The binder covers a stretch of β-strands and adjoining loops on the single-stranded DNA-binding protein of Lacticaseibacillus, a surface where aromatic and aliphatic side chains lie among polar and charged ones. Every structure and binding outcome here comes from prediction, and none from measurement.

The target sequence: MNNVNLIGRIATDVKTGNGVVSSLLAVHRIYHSQDGQDTDFIPLSVFGHQADNFEKMVKKGQMIGIDGSIKTSEYIDKSTGEKKYGWSVALSHFYLLDSGHHDASPKA

The starting nanobody: QLQLVESGGGLVQAGGSMRLSCAASRNIADYEVGWHRQAPGKQRELVAKILLTRIYYADSVKGRFTISRDNTKNTVYLQMNSLKVEDTAVYYCAALDILGIETYWGQGTQVTVSS

Folding the sequences together gives this model.
């Protein structure tokens, strides 16, 4: 079983390259951290038809929900020749949770 | 290709301060950028890194060094205060893309702390 469910805020511009759409999701930690850091930045990878939708609909700063799975990868560090390991959440579905357009008046 | 150029290194007396700069050839706002150092005969070690609002410092420099970034200048800084002789090293800037696939390195800048 490989299932990830997250709610967070898109922290970076959505980027497209090599057939993948990517961003970082800022996920607030539930517990207070003694190191003063309260946010995890989770790499998201989006493929296929969902990638087109994600790129068109999702902007930096939006709050979204996602479900997906952890995907690992290996690559070679070009400067050292050393094998490195990475990971991301391969997104299955996303849900726009931020309705900031509806909140244009109350702050005045 | 992303290019990184370090500057600001040199000779400084113990107890002094120095600011290193890492200038990038393009936008690095979404990169994890770090400073590493390598003293003669020692392994390269991570000193500090920054990704968005998340910052890490090695215990040996915590409270003395401050990493920051200016995304309008595509530049990351390392402010080094209360310098010690053991801080003497070549300091390297490194940038890692958001998926962690590629690491880019600068050529390094020498920092020498004299007693």
């Amino acid at each position: 079983m490989n299932n990830v469910n997250l709610i967070g805020r898109i922290a970076t511009d959505v980027k497209t390259g090599n057939g993948v759409v990517s961003s970082l999701l800022a996920v607030h930690r539930i517990y207070h951290s003694q190191d003063g850091q309260d946010t995890d930045f989770i790499p998201l990878s989006v493929f296929g038809h969902q990638a087109d939708n994600f790129e068109k609909m999702v902007k930096k700063g939006q709050m979204i929900g996602i479900d997906g799975s952890i995907k690992t990868s290996e690559y070679i560090d070009k400067s050292t020749g050393e094998k490195k390991y990475g990971w991301s959440v391969a997104l299955s579905h996303f849900y726009l949770l931020d309705s900031g357009h509806h909140d244009a008046s109350p702050k005045a | 290709q992303l290019q990184l150029v370090e500057s600001g290194g040199g000779l400084v007396q113990a107890g002094g301060s120095m600011r290193l700069s890492c200038a990038a050839s393009r936008n690095i706002a979404d990169y994890e950028v770090g400073w590493h150092r390598q003293a003669p005969g020692k392994q390269r070690e991570l000193v500090a890194k920054i990704l968005l609002t998340r910052i890490y410092y090695a215990d040996s420099v915590k409270g003395r060094f401050t990493i920051s970034r200016d995304n309008t200048k595509n530049t990351v800084y390392l402010q080094m205060n209360s310098l010690k002789v053991e801080d003497t090293a070549v300091y390297y800037c490194a940038a890692l893309d958001i998926l962690g696939i590629e690491t880019y390195w600068g050529q390094g800048t020498q920092v020498t702390v004299s007693s």

Residues are numbered sequentially along each chain, without an antibody numbering scheme. All three of the nanobody's binding loops meet the target: CDR1 at Thr12 and Lys15, CDR2 around Leu24, Asp40 and Phe41, and CDR3 at Ser22 to Leu24 and Tyr75. Each design edits the running best, initially the starting nanobody, and is compared with it.

If we swap in Asp30→Gly and Ile101→Leu, does the binder hold the target any differently? Yes, it is predicted to lose hold. In CDR1, Asp30 rests on target Thr12 and forms a salt bridge with Lys15, while Ile101 in CDR3 lies against target Tyr75. The variant cannot be placed reliably, so its contacts are unknown. Glycine cannot make that salt bridge, a plausible cost, but either edit could be responsible.

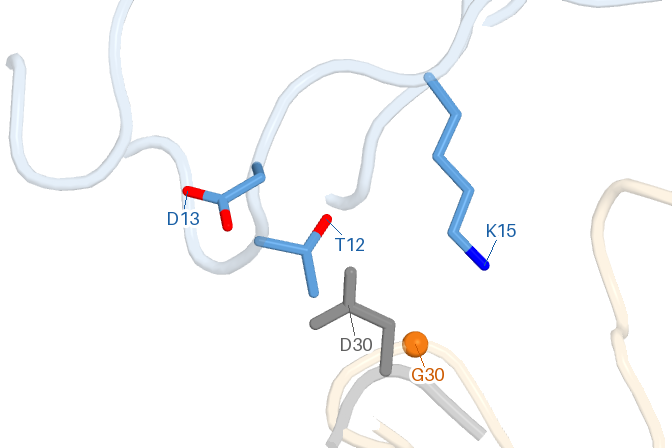
Asp30→Gly beside target Thr12, Asp13 and Lys15, with the old side chain gray, the new one orange and target residues blue. Only one of the repeated predictions is pictured each time, with dashes for its possible hydrogen bonds; the text goes by what most predictions agree on, which may be fewer bonds.

Would Leu96→Tyr with Gly100→Met, both in CDR3, be a gain or a loss for binding? A predicted gain, and this design becomes the running best. Tyr96 packs against target Tyr75, which leucine only grazes. Met100 reaches target Lys15 and Gly17, whereas glycine merely brushes Tyr75. Nearby, binder Asp97 gains a salt bridge to Lys15, and binder Leu99 spreads onto Ser23 and Leu24. The whole loop seems to seat better, though neither edit can claim that alone.

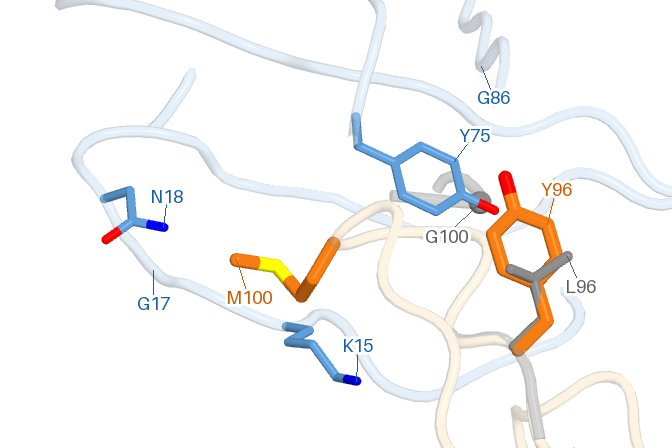
Leu96→Tyr and Gly100→Met near target Lys15, Gly17 and Tyr75, with the old binder laid onto the new pose.

Suppose we drop Leu51→Phe with Thr53→Asn from the panel. Would we miss a better binder? No, predicted binding declines. In CDR2, Leu51 sits against target Leu24 and Phe41, and Thr53 just reaches Phe41. A rigid ring may fit poorly in leucine's place, but with no dependable pose for the variant, that remains a guess.

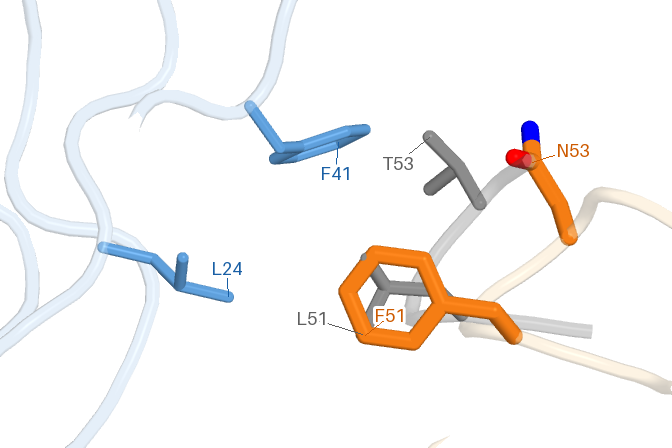
Leu51→Phe and Thr53→Asn beside target Leu24 and Phe41.

Does the grip change with Ile55→Thr and Ile101→Val? Not really; it is computed to be about the same, and the running best stays. Position 55 in CDR2 hydrogen-bonds to target Gln37 through its backbone, which threonine can do equally well. Valine keeps isoleucine's contact with target Tyr75 but loses Gly86, while binder Thr103 gains packing on target Asp77.

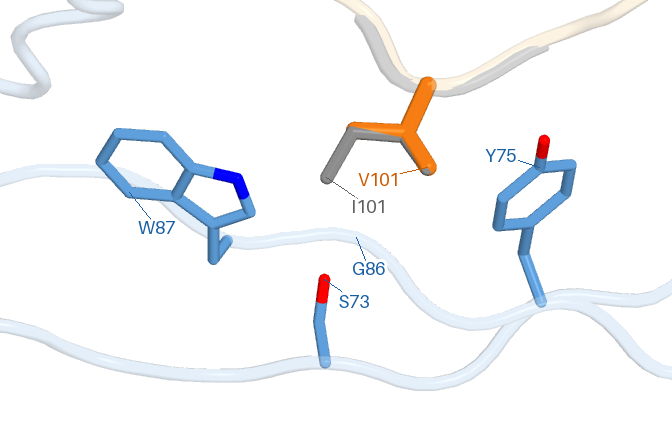
Ile101→Val among target Ser73, Tyr75, Gly86 and Trp87.

Is Tyr31→Trp with Leu99→Ser a gain or a loss? A predicted loss. Either ring at CDR1 position 31 only skims target Lys15. Leu99, however, nestles among target Lys15, Ser22, Ser23, Leu24 and Pro43, and serine trades all that packing for a hydrogen bond to Ser22. The bond probably cannot repay the loss of so much buried surface.

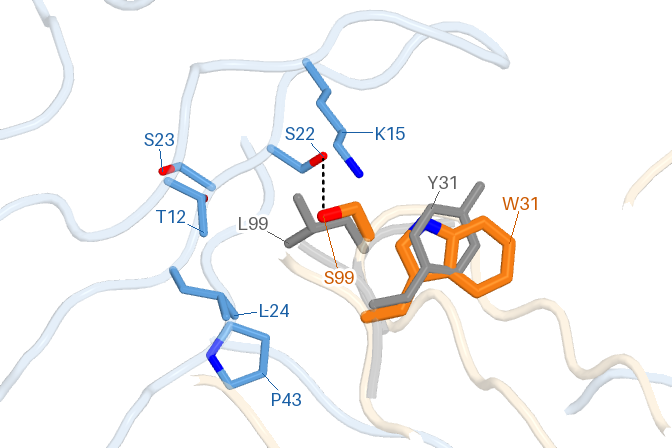
Tyr31→Trp and Leu99→Ser with target Lys15, Ser22, Leu24 and Pro43.

Would leaving out Met100→Arg with Ile101→Glu mean missing a better binder? Yes, it is predicted to bind better, so we keep it as the running best. Glu101 gives up isoleucine's contact with target Gly86 but still lies on Tyr75 and adds a hydrogen bond to Ser73. Arg100 loses target Gly17 and stays against Lys15, despite their shared positive charge. Binder Thr103 exchanges a hydrogen bond to Tyr75 for packing on Asp77. Glutamate's mix of packing and bonding looks the likelier benefit, although the edits are not tested apart.

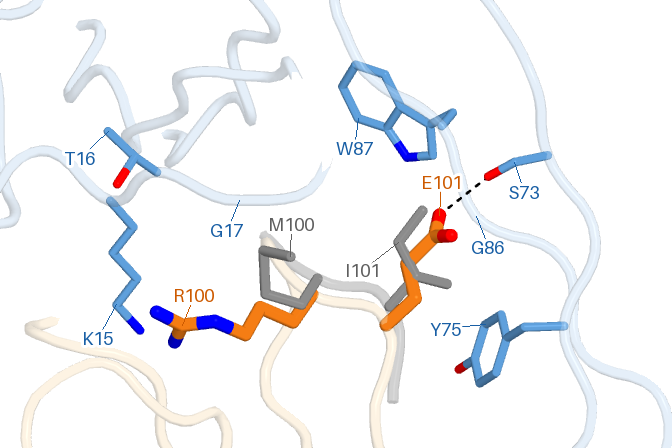
Met100→Arg and Ile101→Glu near target Lys15, Gly17, Ser73 and Tyr75.

If we introduce Ile55→Leu and Arg100→Glu, is the hold any different? Not appreciably in the prediction, so neither edit is kept here. Leu55 preserves the backbone bond to target Gln37. Reversing the charge at 100 removes the repulsion with target Lys15, but the glutamate finds no lasting partner and the packing goes too. Binder Glu102 gains a salt bridge to target Lys78, so gains and losses may cancel.

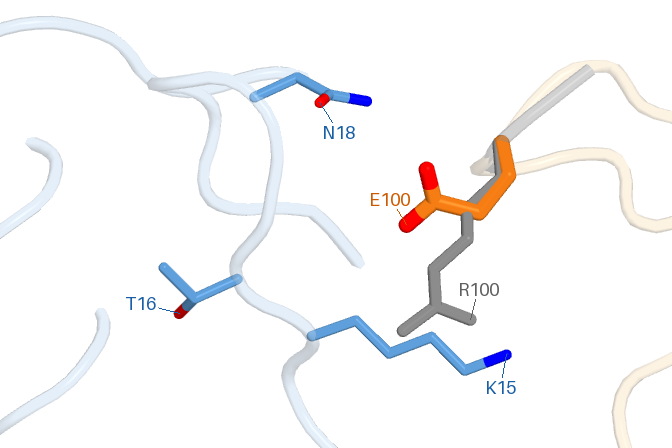
Arg100→Glu beside target Lys15, Thr16 and Asn18.

Would Ile55→Leu with Tyr96→Leu help or hurt binding? It is predicted to help, and both edits pass into the running best. The backbone bond from 55 to target Gln37 persists. Leu96 loses tyrosine's hydrogen bond to target Tyr75 but now packs on that ring, and binder framework residue Trp105 gains contact with target Thr80. These contacts do not clearly explain the improvement, though they suggest that this version of the loop has no need of tyrosine at 96.

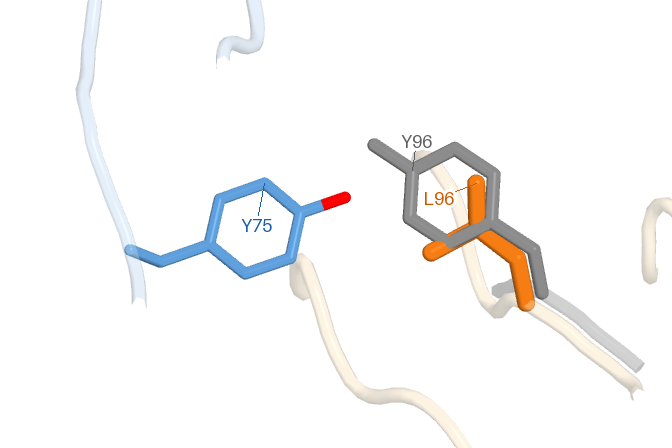
Tyr96→Leu next to target Tyr75.

If we set aside Arg54→Leu with Asp97→Leu, do we pass over a better binder? No, predicted binding falls sharply. Arg54 in CDR2 forms a salt bridge with target Asp40 and hydrogen bonds with Gln37 and the Thr39 backbone, despite the positive Arg29 nearby. Leucine retains only its packing on Gln37 and Phe41. Leu97 likewise touches target Lys15 without aspartate's salt bridge. Greasy contact appears a poor substitute for these charge pairs, although their separate costs are unknown.

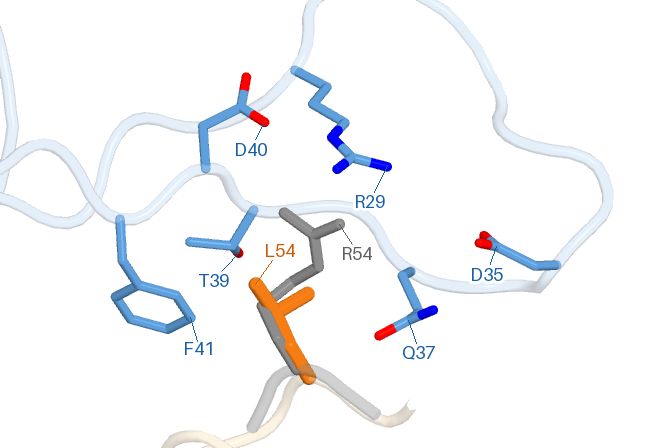
Arg54→Leu among target Arg29, Gln37, Thr39, Asp40 and Phe41.

Do Leu51→Tyr and Arg54→Asn alter how the binder holds on? Yes, its modelled hold is far weaker. Tyr51 packs on target Leu24 just as leucine does. Asn54 keeps the hydrogen bonds to target Gln37 and Thr39 and the packing on Gln37 and Phe41, but has no charge to offer Asp40. This points to the salt bridge, with the caveat that a ring at 51 also features in an earlier loss.

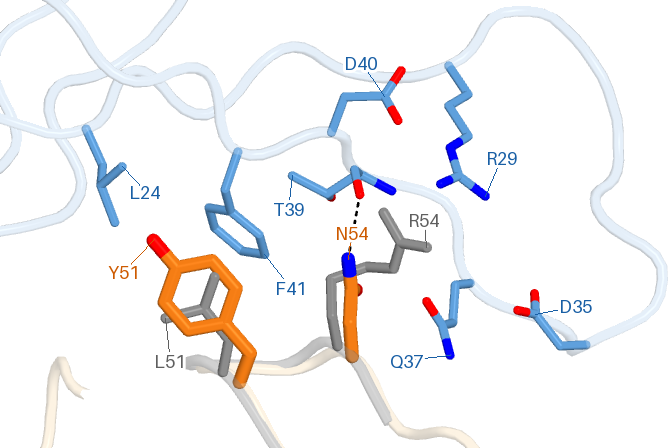
Leu51→Tyr and Arg54→Asn with target Leu24, Gln37, Asp40 and Phe41.

Does Leu52→Ile with Leu99→Thr bring a gain or a loss? A large predicted loss. In CDR2, Ile52 keeps leucine's contact with target Phe41 but lets go of Thr12. Thr99 scarcely reaches Ser22, leaving the target patch under Leu99 uncovered, and binder Leu96 and Arg100 lose their packing too. As with serine, a short polar side chain at 99 seems unable to anchor the loop.

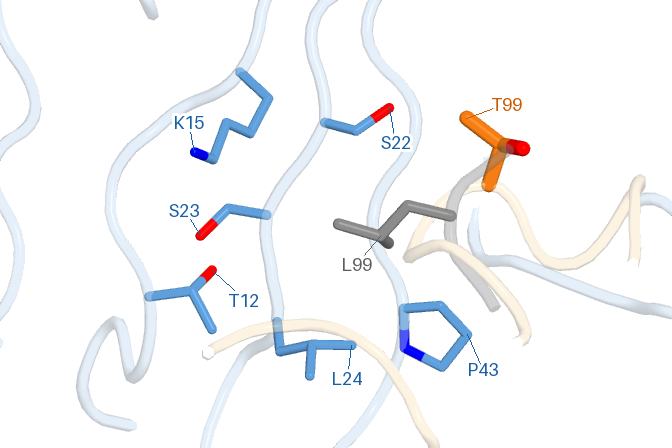
Leu99→Thr among target Lys15, Ser22, Ser23, Leu24 and Pro43.

Would dropping Ile98→Tyr with Glu101→Phe cost us a better binder? No, it is expected to bind far worse. Ile98 in CDR3 rests on target Pro43, whereas tyrosine only grazes Pro43 and Leu24. Phe101 spreads over target Ser73, Tyr75, Gly86 and Trp87 but forfeits the Ser73 hydrogen bond. Meanwhile binder Leu99 slips off Pro43, and Arg54 loses its packing on Gln37. The bulky rings may gain local contact at the expense of the overall fit.

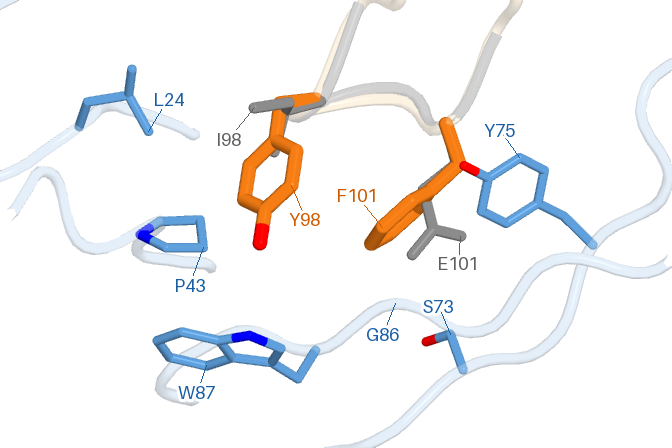
Ile98→Tyr and Glu101→Phe near target Pro43, Ser73, Tyr75 and Trp87.

With Asp30→His and Thr103→Glu swapped in, does the grip differ? Yes, it is predicted to be much weaker, and the binder adopts a different pose. Residue 30 moves from target Thr12 to Thr39 and Phe41. Thr103 in CDR3 hydrogen-bonds to target Asp77 and packs on it and Lys84, whereas glutamate only brushes target Ser105. A negative charge beside Asp77 may be unwelcome, but the changed pose makes blame hard to assign.

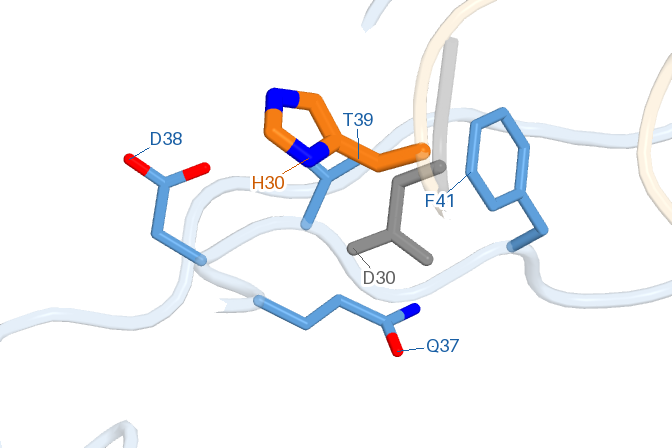
Asp30→His near target Gln37, Thr39 and Phe41, with the old binder laid onto the new pose.

Would binding gain or lose from Leu99→Ser with Glu101→Leu? It is predicted to lose heavily. Ser99 replaces leucine's broad packing with faint touches on target Lys15 and Ser22. Leu101 lies on target Tyr75 and Gly86 but cannot bond to Ser73. Binder Leu96 and Arg100 again lose their packing, suggesting that the damage spreads along CDR3.

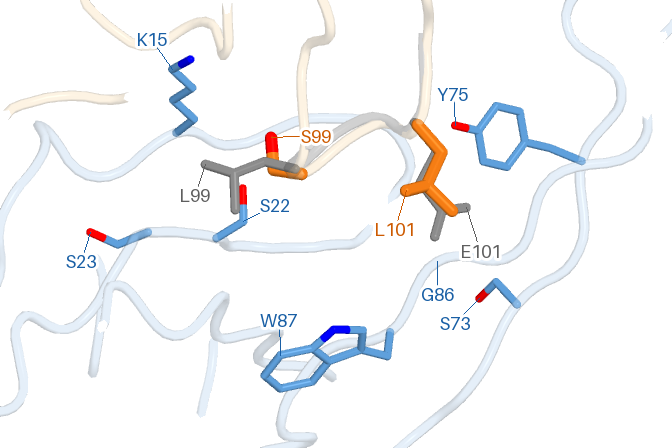
Leu99→Ser and Glu101→Leu with target Lys15, Ser22, Ser73 and Tyr75.

Suppose we skip Glu101→His with Thr103→Gly. Is a better binder missed? No, computed binding drops steeply. His101 stays on target Tyr75 without the bond to Ser73, and Gly103 gives up target Asp77 and Lys84 for a glancing contact with Ser79. Binder Leu52, Leu96 and Ile98 also lose contacts, and Asp30 ends up near the like-charged target Asp13. Removing both polar attachments probably unsettles the wider interface.

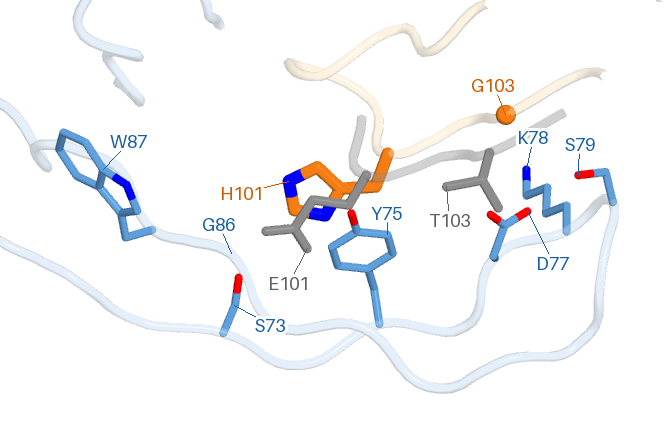
Glu101→His and Thr103→Gly beside target Ser73, Tyr75, Asp77 and Ser79.

If we swap in Leu55→Ser and Glu101→Thr, does the binder hold on differently? Yes, its predicted hold is far poorer. Ser55 maintains the backbone bond to target Gln37. Thr101 still meets target Tyr75 but makes no bond to Ser73, perhaps because it is too short. Binder Leu96 leaves Tyr75, and Ile98 shifts from target Pro43 to Leu24. Since a polar residue at 55 is tolerated earlier, position 101 is the stronger suspect.

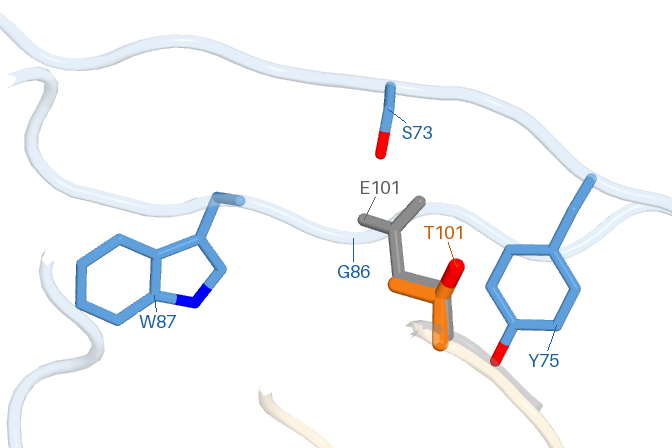
Glu101→Thr among target Ser73, Tyr75, Gly86 and Trp87.

The best design overall is the one produced by Ile55→Leu with Tyr96→Leu. It differs from the start by Ile55→Leu, Gly100→Arg and Ile101→Glu, position 96 having returned to leucine. It is predicted to bind far better than the start, with moderate confidence in the modelled interface.

Its sequence: QLQLVESGGGLVQAGGSMRLSCAASRNIADYEVGWHRQAPGKQRELVAKILLTRLYYADSVKGRFTISRDNTKNTVYLQMNSLKVEDTAVYYCAALDILREETYWGQGTQVTVSS

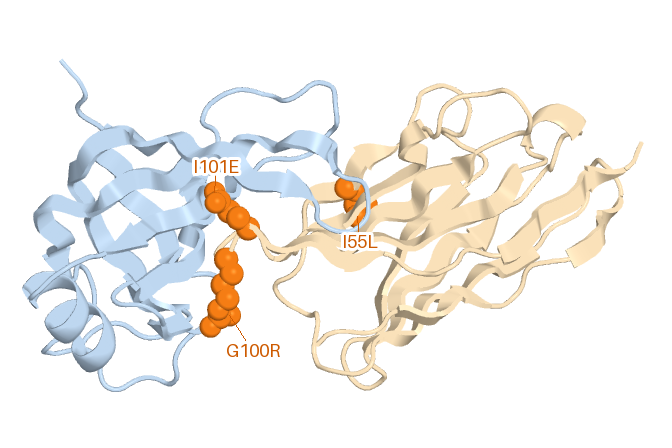
The whole final complex, with the target pale blue, the binder pale orange and side chains that differ from the start as orange spheres.

What, then, does this target want from a binder? The predictions favor aliphatic packing bordered by well-placed polar groups, although paired edits make each assignment an inference. In CDR2, they favor arginine at 54 to pair with target Asp40, and leucines at 51 and 52 against Leu24, Thr12 and Phe41. In CDR3, they favor leucine at 99 to cover the target patch around Ser22, Leu24 and Pro43, supported by isoleucine at 98 and by aspartate at 97 facing Lys15. Glutamate at 101 suits target Ser73 and Tyr75, and threonine at 103 suits Asp77. Binder positions 55, 96 and 100 allow more variety.

The predictions argue against small polar residues at 99, neutralizing 54 or 97, bulky rings at 51 or 98, and giving up the hydrogen bonds at 101 and 103, even in exchange for broader packing.